The target was an HTH deoR-type domain-containing protein from Pseudomonadota: MDTQRLFQIYLLLLPGEQVTAVQLAQATGASERTVYRDLQRLAQAGLQVHGAAGVGYRLREPAALPPLLLSADEMRALVAGAYAAQDSGDAAIAQASGSLLDKVRAIVPPRSRAKYGLRT

The starting binder was a nanobody, numbered sequentially along its chain: QVQLVESGGRLVQTGGSLRLSCAASGDVDYIKANGWFRQAPGKEREFVAAIRVSDGRTYYADSVAGRFTISRDNAKNTVALQMNSLKPEDTAIYYCAAVVKDLRGIWEIYWGQGTQVTVSS

A model of the two together, with the target as the first chain:
Amino acid sequence: MDTQRLFQIYLLLLPGEQVTAVQLAQATGASERTVYRDLQRLAQAGLQVHGAAGVGYRLREPAALPPLLLSADEMRALVAGAYAAQDSGDAAIAQASGSLLDKVRAIVPPRSRAKYGLRT
Amino acid sequence: QVQLVESGGRLVQTGGSLRLSCAASGDVDYIKANGWFRQAPGKEREFVAAIRVSDGRTYYADSVAGRFTISRDNAKNTVALQMNSLKPEDTAIYYCAAVVKDLRGIWEIYWGQGTQVTVSS
């Protein structure tokens, strides 16, 4: 495993812009196959890299928000917005919205789910 | 084209502090991120710290977190690495790096020549 190349790819992703595997390969002097393997290794190490072959890759950092205290109305708005985002036509947003709803279901008692608009 | 010149490396005692500097020249407006890497004898170059130019967000290797601080002076296009509580394991050649995206959208990494840091016990 070439740790220097792995860190070079990490550095190229740090600006937060979309970068293709071709661009990463060119910048590091590696093959595209090697770049795809390195991206998988970075993802396995916990780096939130979003994208696909032919489209490009972007570093996504977890939202580093402090804990939020939400009113009941704010929770209902959050849930409604997340369902609407699932229909947005953007696959990454739809997947993130599903993950968000899973987190909300985990903390809301089942008897209260209808109160906040959570679907079964 | 970007040129990077490191300075400040020297011999220090364990527990000491040292500040490295990296001056950038050339097409500096296209720099998107800066980093510090290090290479100990017989080892591969490893990540130390990075800073994103657009918002100043910083990143550190676990081995240096809490001891090292990266900073950038945007007006002077200089990057610094403040190293505190130095250990013999920090002995290495330290390299400054810059990530550049030019007007054509071409990504490149530029490296400095390195500056030696030696931490004695």

The site was a largely helical surface, where the target's Phe7, Tyr10, Leu11, Leu12 and Leu14 formed a hydrophobic patch, bordered by Gln8 and a loop carrying Pro15 and Glu17. The nanobody covered it with its three complementarity-determining regions (CDRs) and part of its framework. Every structure and binding effect described here was computed, not measured. Each trial was compared with the baseline, the best design up to that point.

## Trial 1: position 109

The predicted effect on affinity of phenylalanine in place of Ile109, in CDR3, was beneficial. Isoleucine had packed against the target's Gln8 and Leu12; the ring also reached Leu11, suggesting that a broader nonpolar face suited this helix. Binder Phe37 lost Leu11, while binder Trp111 gained target Gln4. This variant became the baseline.

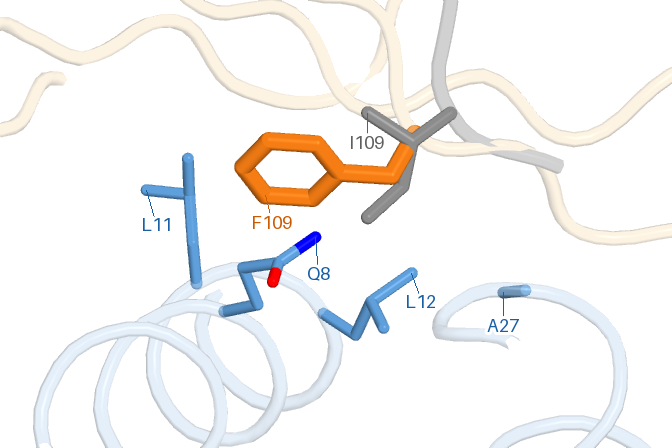
Phenylalanine (orange) in place of Ile109 (gray), with target Gln8, Leu11 and Leu12 in blue. These views use one predicted model apiece and draw its polar contacts as dashes; the discussion ignores those that don't recur across predictions.

## Trial 2: position 52

With tryptophan in place of Arg52, in CDR2, predicted binding was far looser. Arginine had hydrogen-bonded to the target's Leu14 backbone, packed against Pro15 and formed a salt bridge with Glu61. The variant had no reliable pose, perhaps because a rigid indole fitted poorly where a flexible chain had lain.

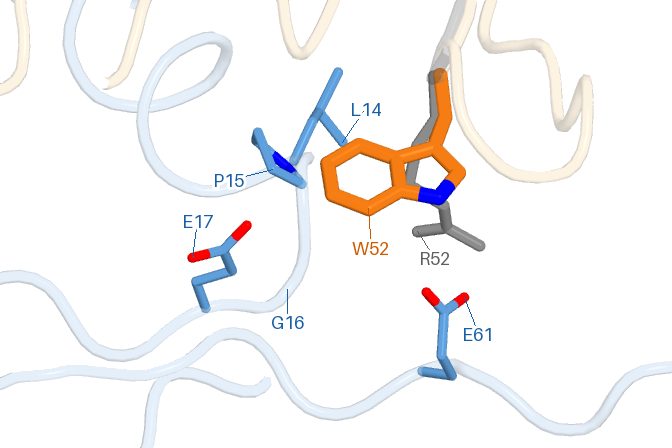
Tryptophan in place of Arg52, overlaid on the earlier pose near target Leu14, Pro15 and Glu61.

## Trial 3: positions 52, 57 and 99

With tryptophan in place of both Arg52 and Val99, and tyrosine in place of Arg57, the modelled complex was much less stable. Both arginines had paired with target Glu61, and Val99, in CDR3, had rested on target Leu11 and Leu12. No dependable pose emerged, as with Trp52 alone, so little could be learned about the other substitutions.

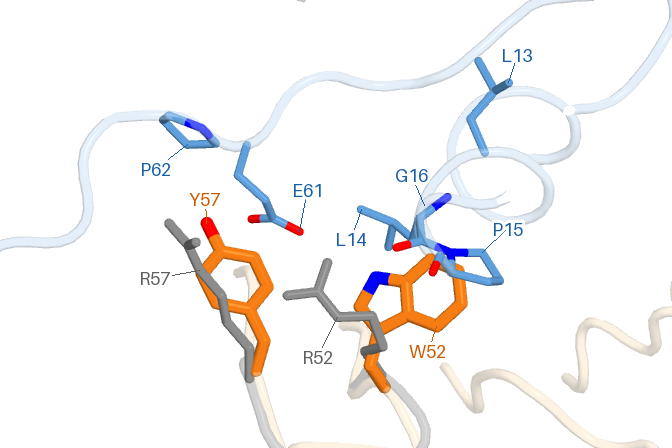
Tryptophan and tyrosine in place of Arg52 and Arg57, overlaid on the earlier pose near target Leu14 and Glu61.

## Trial 4: positions 33, 52 and 105

Threonine in place of Ala33, lysine in place of Arg52 and proline in place of Gly105 brought a predicted affinity gain. In CDR1, Thr33 traded alanine's contact with target Pro15 for Leu14, kept Leu11 and hydrogen-bonded to its backbone. Binder Phe37 and Phe47 also closed onto Leu11.

Lys52 retained only target Pro15, giving up the Leu14 hydrogen bond and Glu61 salt bridge, and Pro105 lost glycine's backbone hydrogen bond to target Gln23. Better enclosure of Leu11 may have outweighed these losses, though no single substitution could be credited. All three entered the baseline.

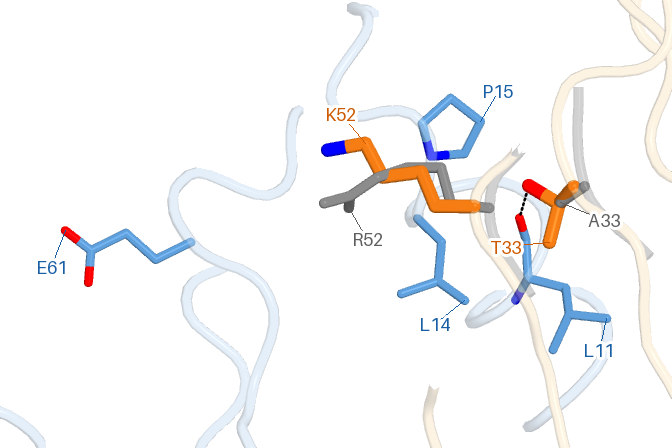
Threonine and lysine in place of Ala33 and Arg52, beside target Leu11, Leu14, Pro15 and Glu61.

## Trial 5: position 59

Phenylalanine in place of Tyr59, in CDR2, had essentially no expected effect on affinity. Either ring packed against target Leu14, suggesting that the hydroxyl added little. The baseline kept tyrosine.

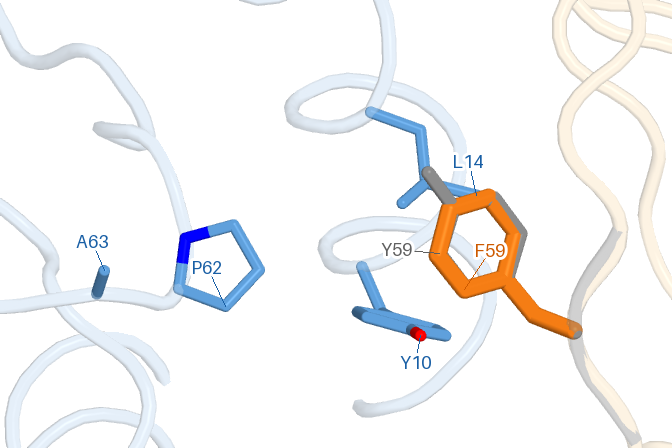
Phenylalanine in place of Tyr59, beside target Tyr10 and Leu14.

## Trial 6: position 107

Glutamine in place of Trp107, in CDR3, made predicted binding far looser. The indole had spanned the target's Leu12, Pro15, Glu17, Val19 and Gln23. A smaller, polar side chain presumably could not cover that surface, and the variant found no convincing pose.

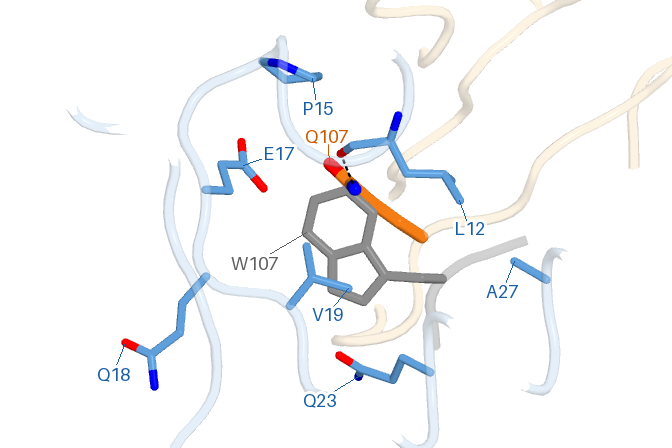
Glutamine in place of Trp107, among target Leu12, Pro15, Val19 and Gln23.

## Trial 7: positions 33, 35 and 109

With arginine in place of Thr33, tyrosine in place of Gly35 and isoleucine in place of Phe109, the computed complex was far less stable. All three original residues had adjoined target Leu11, the glycine only marginally. Added bulk at 33 and 35 may have crowded it, but the pose was too uncertain to tell.

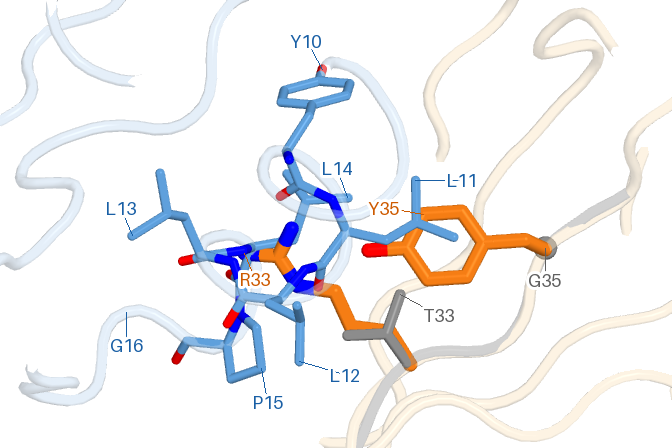
Arginine and tyrosine in place of Thr33 and Gly35, overlaid on the earlier pose near target Leu11 and Leu14.

## Trial 8: positions 33, 52 and 57

Phenylalanine in place of Thr33, methionine in place of Lys52 and threonine in place of Arg57 gave a large predicted affinity loss. Arg57 no longer had a steady contact to lose, but Lys52 had touched target Pro15, and phenylalanine could not reproduce threonine's side-chain hydrogen bonding. Without a trustworthy pose, the cause remained open.

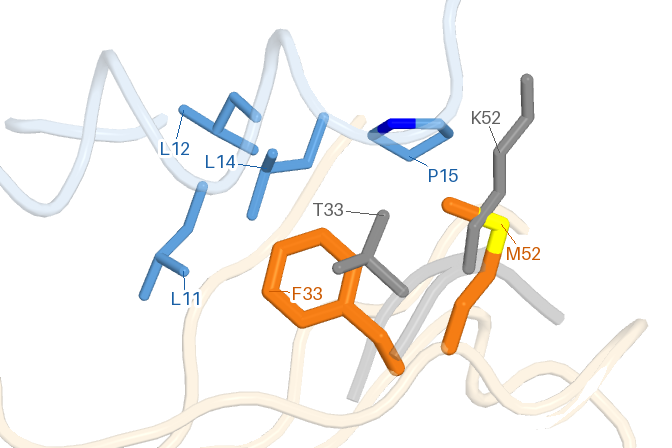
Phenylalanine and methionine in place of Thr33 and Lys52, near target Leu11, Leu14 and Pro15.

## Trial 9: position 109

The predicted effect of tyrosine in place of Phe109 was strongly detrimental. The baseline ring lay against target Gln8 and Leu11, and adding just a hydroxyl left no reliable pose. That spot may have lacked room or a hydrogen-bonding partner for it.

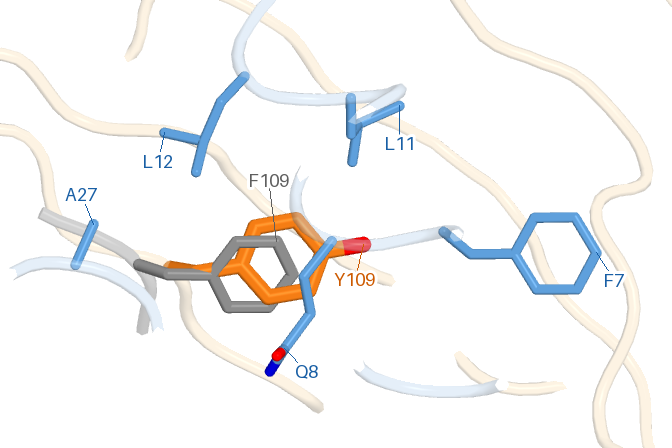
Tyrosine in place of Phe109, near target Phe7, Gln8 and Leu11.

## Trial 10: positions 33, 57 and 59

With tyrosine in place of Thr33, methionine in place of Arg57 and arginine in place of Tyr59, much looser binding was expected. Thr33 and Tyr59 had both packed against target Leu14, which bulk at one position and charge at the other might have disturbed. No pose was firm enough to show this.

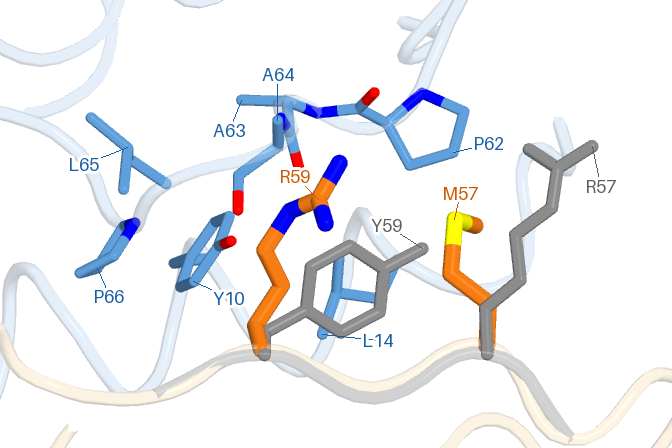
Arginine and methionine in place of Tyr59 and Arg57, overlaid on the earlier pose near target Tyr10 and Leu14.

## Trial 11: positions 99, 105 and 109

Threonine in place of Val99, asparagine in place of Pro105 and leucine in place of Phe109 left the modelled complex much less stable. Thr99 kept valine's contacts, and Asn105 made a backbone hydrogen bond to target Gln23. However, Leu109, Phe37 and Phe47 all lost target Leu11, and Thr33 lost its hydrogen bond there. The loosening around this leucine was a plausible cause.

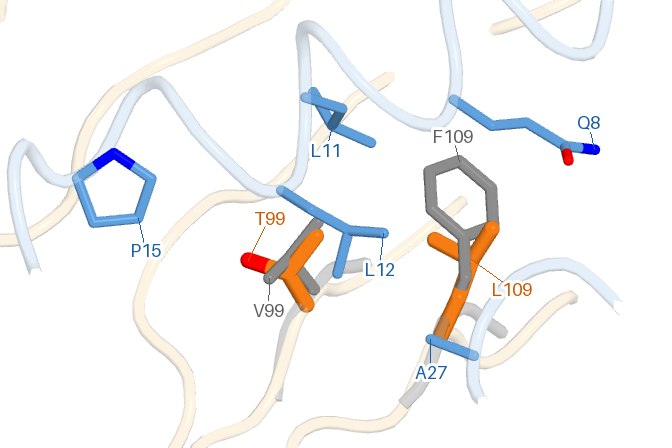
Leucine and threonine in place of Phe109 and Val99, beside target Gln8, Leu11 and Leu12.

## Trial 12: positions 57, 59 and 109

Tyrosine in place of Arg57, isoleucine in place of Tyr59 and methionine in place of Phe109 produced a predicted affinity loss. Tyr57 took over target Leu14, Ile59 moved to target Tyr10, and Met109 preserved the ring's contacts. In the framework, Phe37 gained target Gln4 and Gln8, but Trp111 lost Gln4 and Glu44 lost its hydrogen bond to the target's Thr3 backbone. These exchanges did not clearly explain the result.

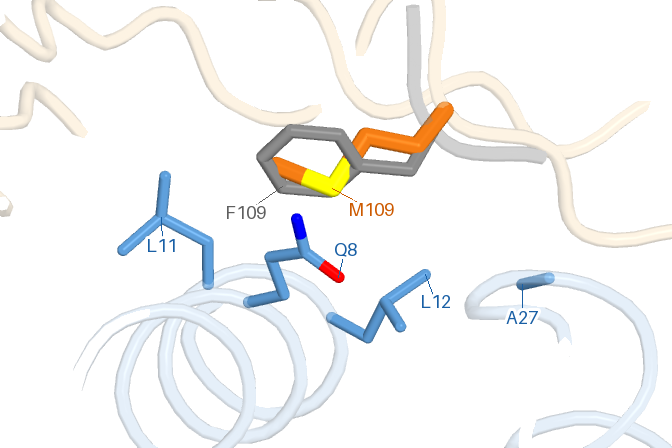
Methionine in place of Phe109, beside target Gln8, Leu11 and Leu12.

## Trial 13: positions 33, 59 and 109

The computed effect on affinity of methionine in place of Thr33, isoleucine in place of Tyr59 and histidine in place of Phe109 was severely detrimental. The original residues had covered target Leu11 and Leu14. The pose was unresolved, though a longer chain at 33 or a polar ring at 109 could have been responsible.

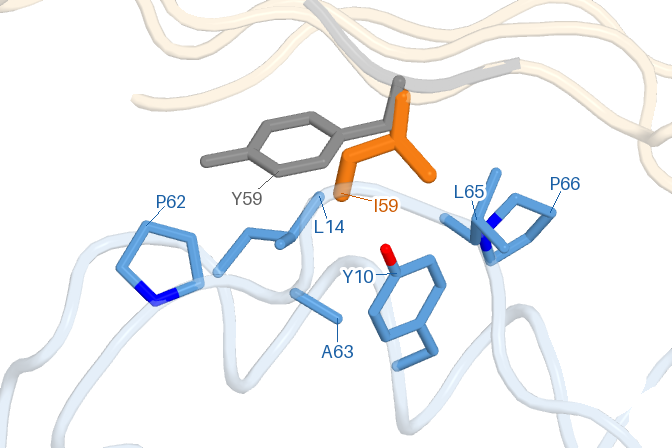
Isoleucine in place of Tyr59, overlaid on the earlier pose near target Tyr10 and Leu14.

## Trial 14: positions 33, 59 and 109

With arginine in place of Thr33 and leucine in place of both Tyr59 and Phe109, predicted binding was far looser. The threonine hydroxyl and the rings against target Leu14 and Leu11 disappeared together, and no credible pose remained to separate their effects.

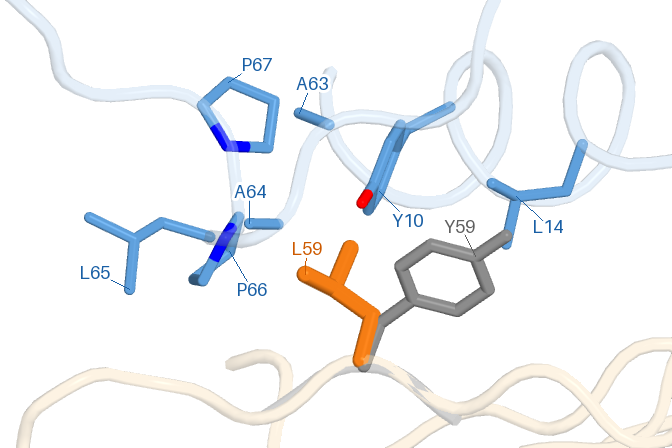
Leucine in place of Tyr59, overlaid on the earlier pose near target Tyr10 and Leu14.

## Trial 15: position 105

With isoleucine in place of Pro105, in CDR3, the predicted complex was less stable. Proline had only grazed target Gln23, whereas isoleucine formed a backbone hydrogen bond to it. Contacts therefore did not explain the loss; proline may have helped by restraining the loop.

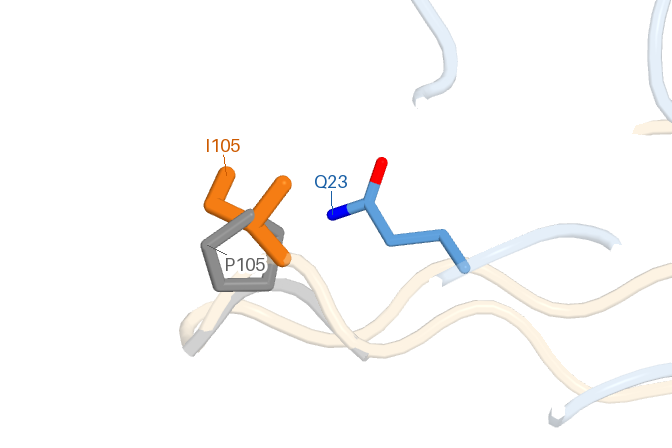
Isoleucine in place of Pro105, beside target Gln23.

## Trial 16: position 50

Aspartate in place of Ala50, in CDR2, caused a large predicted affinity loss. Alanine had touched target Leu11; aspartate also reached Leu14 and Tyr10, hydrogen-bonding to the latter, while binder Tyr59 lost Leu14. Burying a carboxylate among leucines probably cost more than the hydrogen bond repaid.

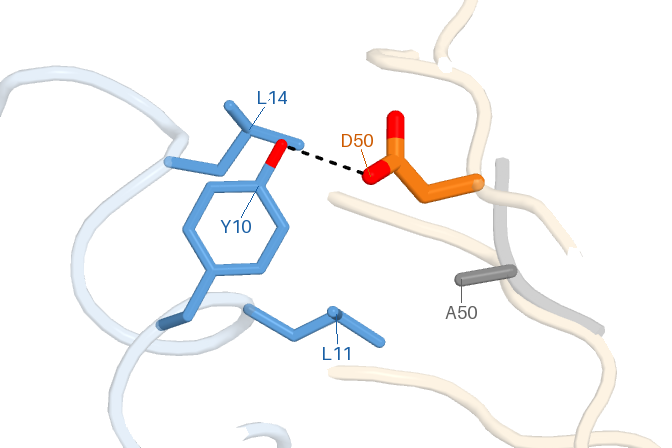
Aspartate in place of Ala50, among target Tyr10, Leu11 and Leu14.

## Trial 17: positions 52, 59 and 108

The expected effect of histidine in place of Lys52, arginine in place of Tyr59 and asparagine in place of Glu108 was strongly detrimental. Position 108 remained peripheral. His52 added target Leu14 to its Pro15 contact, and binder Arg57 hydrogen-bonded to the Leu14 backbone. Yet Arg59 left Leu14 for target Tyr10, Thr33 also lost Leu14, and Glu44 lost its Thr3 backbone bond. The new contacts apparently could not compensate.

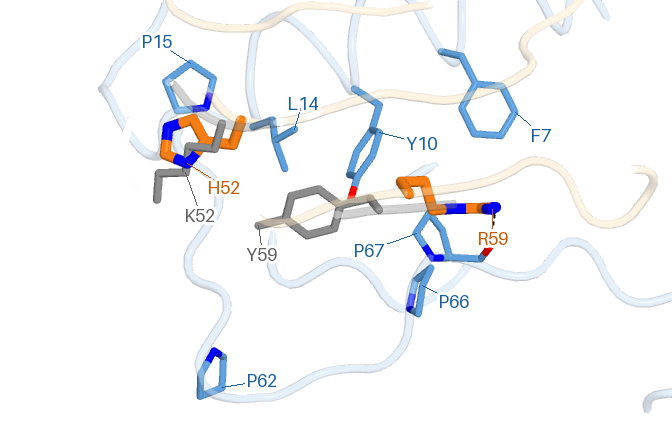
Arginine and histidine in place of Tyr59 and Lys52, near target Tyr10, Leu14 and Pro15.

## Trial 18: positions 101, 108 and 109

With glycine in place of Lys101 and arginine in place of both Glu108 and Phe109, modelled binding was far looser. These CDR3 substitutions removed a salt bridge to target Glu17 and put a charge where a ring had met target Leu11. Either could have mattered, but no reliable pose emerged.

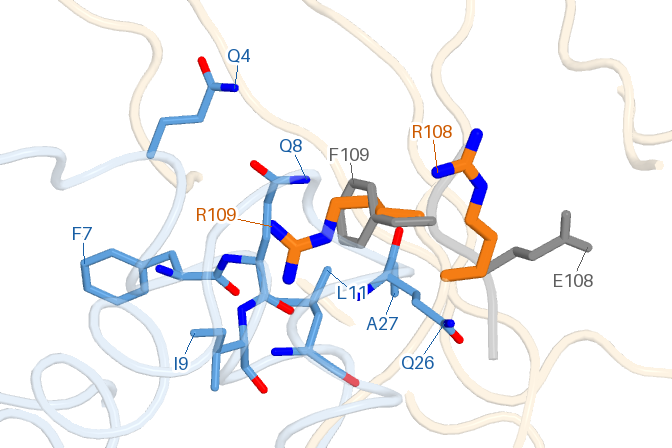
Arginine in place of Glu108 and Phe109, overlaid on the earlier pose near target Gln8, Leu11 and Ala27.

## What the predictions favored

The best design came from trial 4 and carried Thr33, Lys52, Pro105 and Phe109. Its interface was confidently modelled, and its predicted binding far exceeded that of the starting nanobody: QVQLVESGGRLVQTGGSLRLSCAASGDVDYIKTNGWFRQAPGKEREFVAAIKVSDGRTYYADSVAGRFTISRDNAKNTVALQMNSLKPEDTAIYYCAAVVKDLRPIWEFYWGQGTQVTVSS

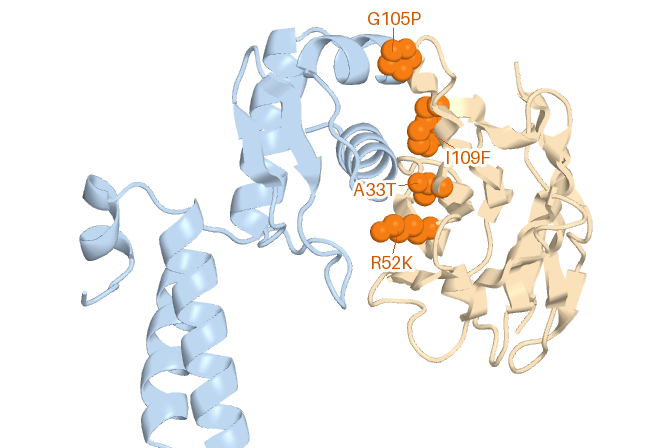
The final complex, with the target pale blue, the binder pale orange and the substituted side chains as orange spheres.

The predictions favored a close, mostly nonpolar enclosure of target Leu11 by the binder's Thr33, Phe37, Phe47, Ala50, Val99 and Phe109. Around it, they favored tryptophan at 107 across the target's helix and loop, either tyrosine or phenylalanine at 59 against target Leu14, and proline at 105. Binder Lys52 rested on target Pro15, and Lys32 and Lys101 paired with target Glu17, although the value of those salt bridges was never isolated.

The predictions disfavored a hydroxyl on the ring at 109, aspartate at 50, tryptophan at 52 and glutamine at 107. Larger residues at 33 also fared badly, though always alongside other substitutions. An added hydrogen bond was no guarantee of better predicted binding, and seemed a poor exchange for disturbed packing around the target's leucines.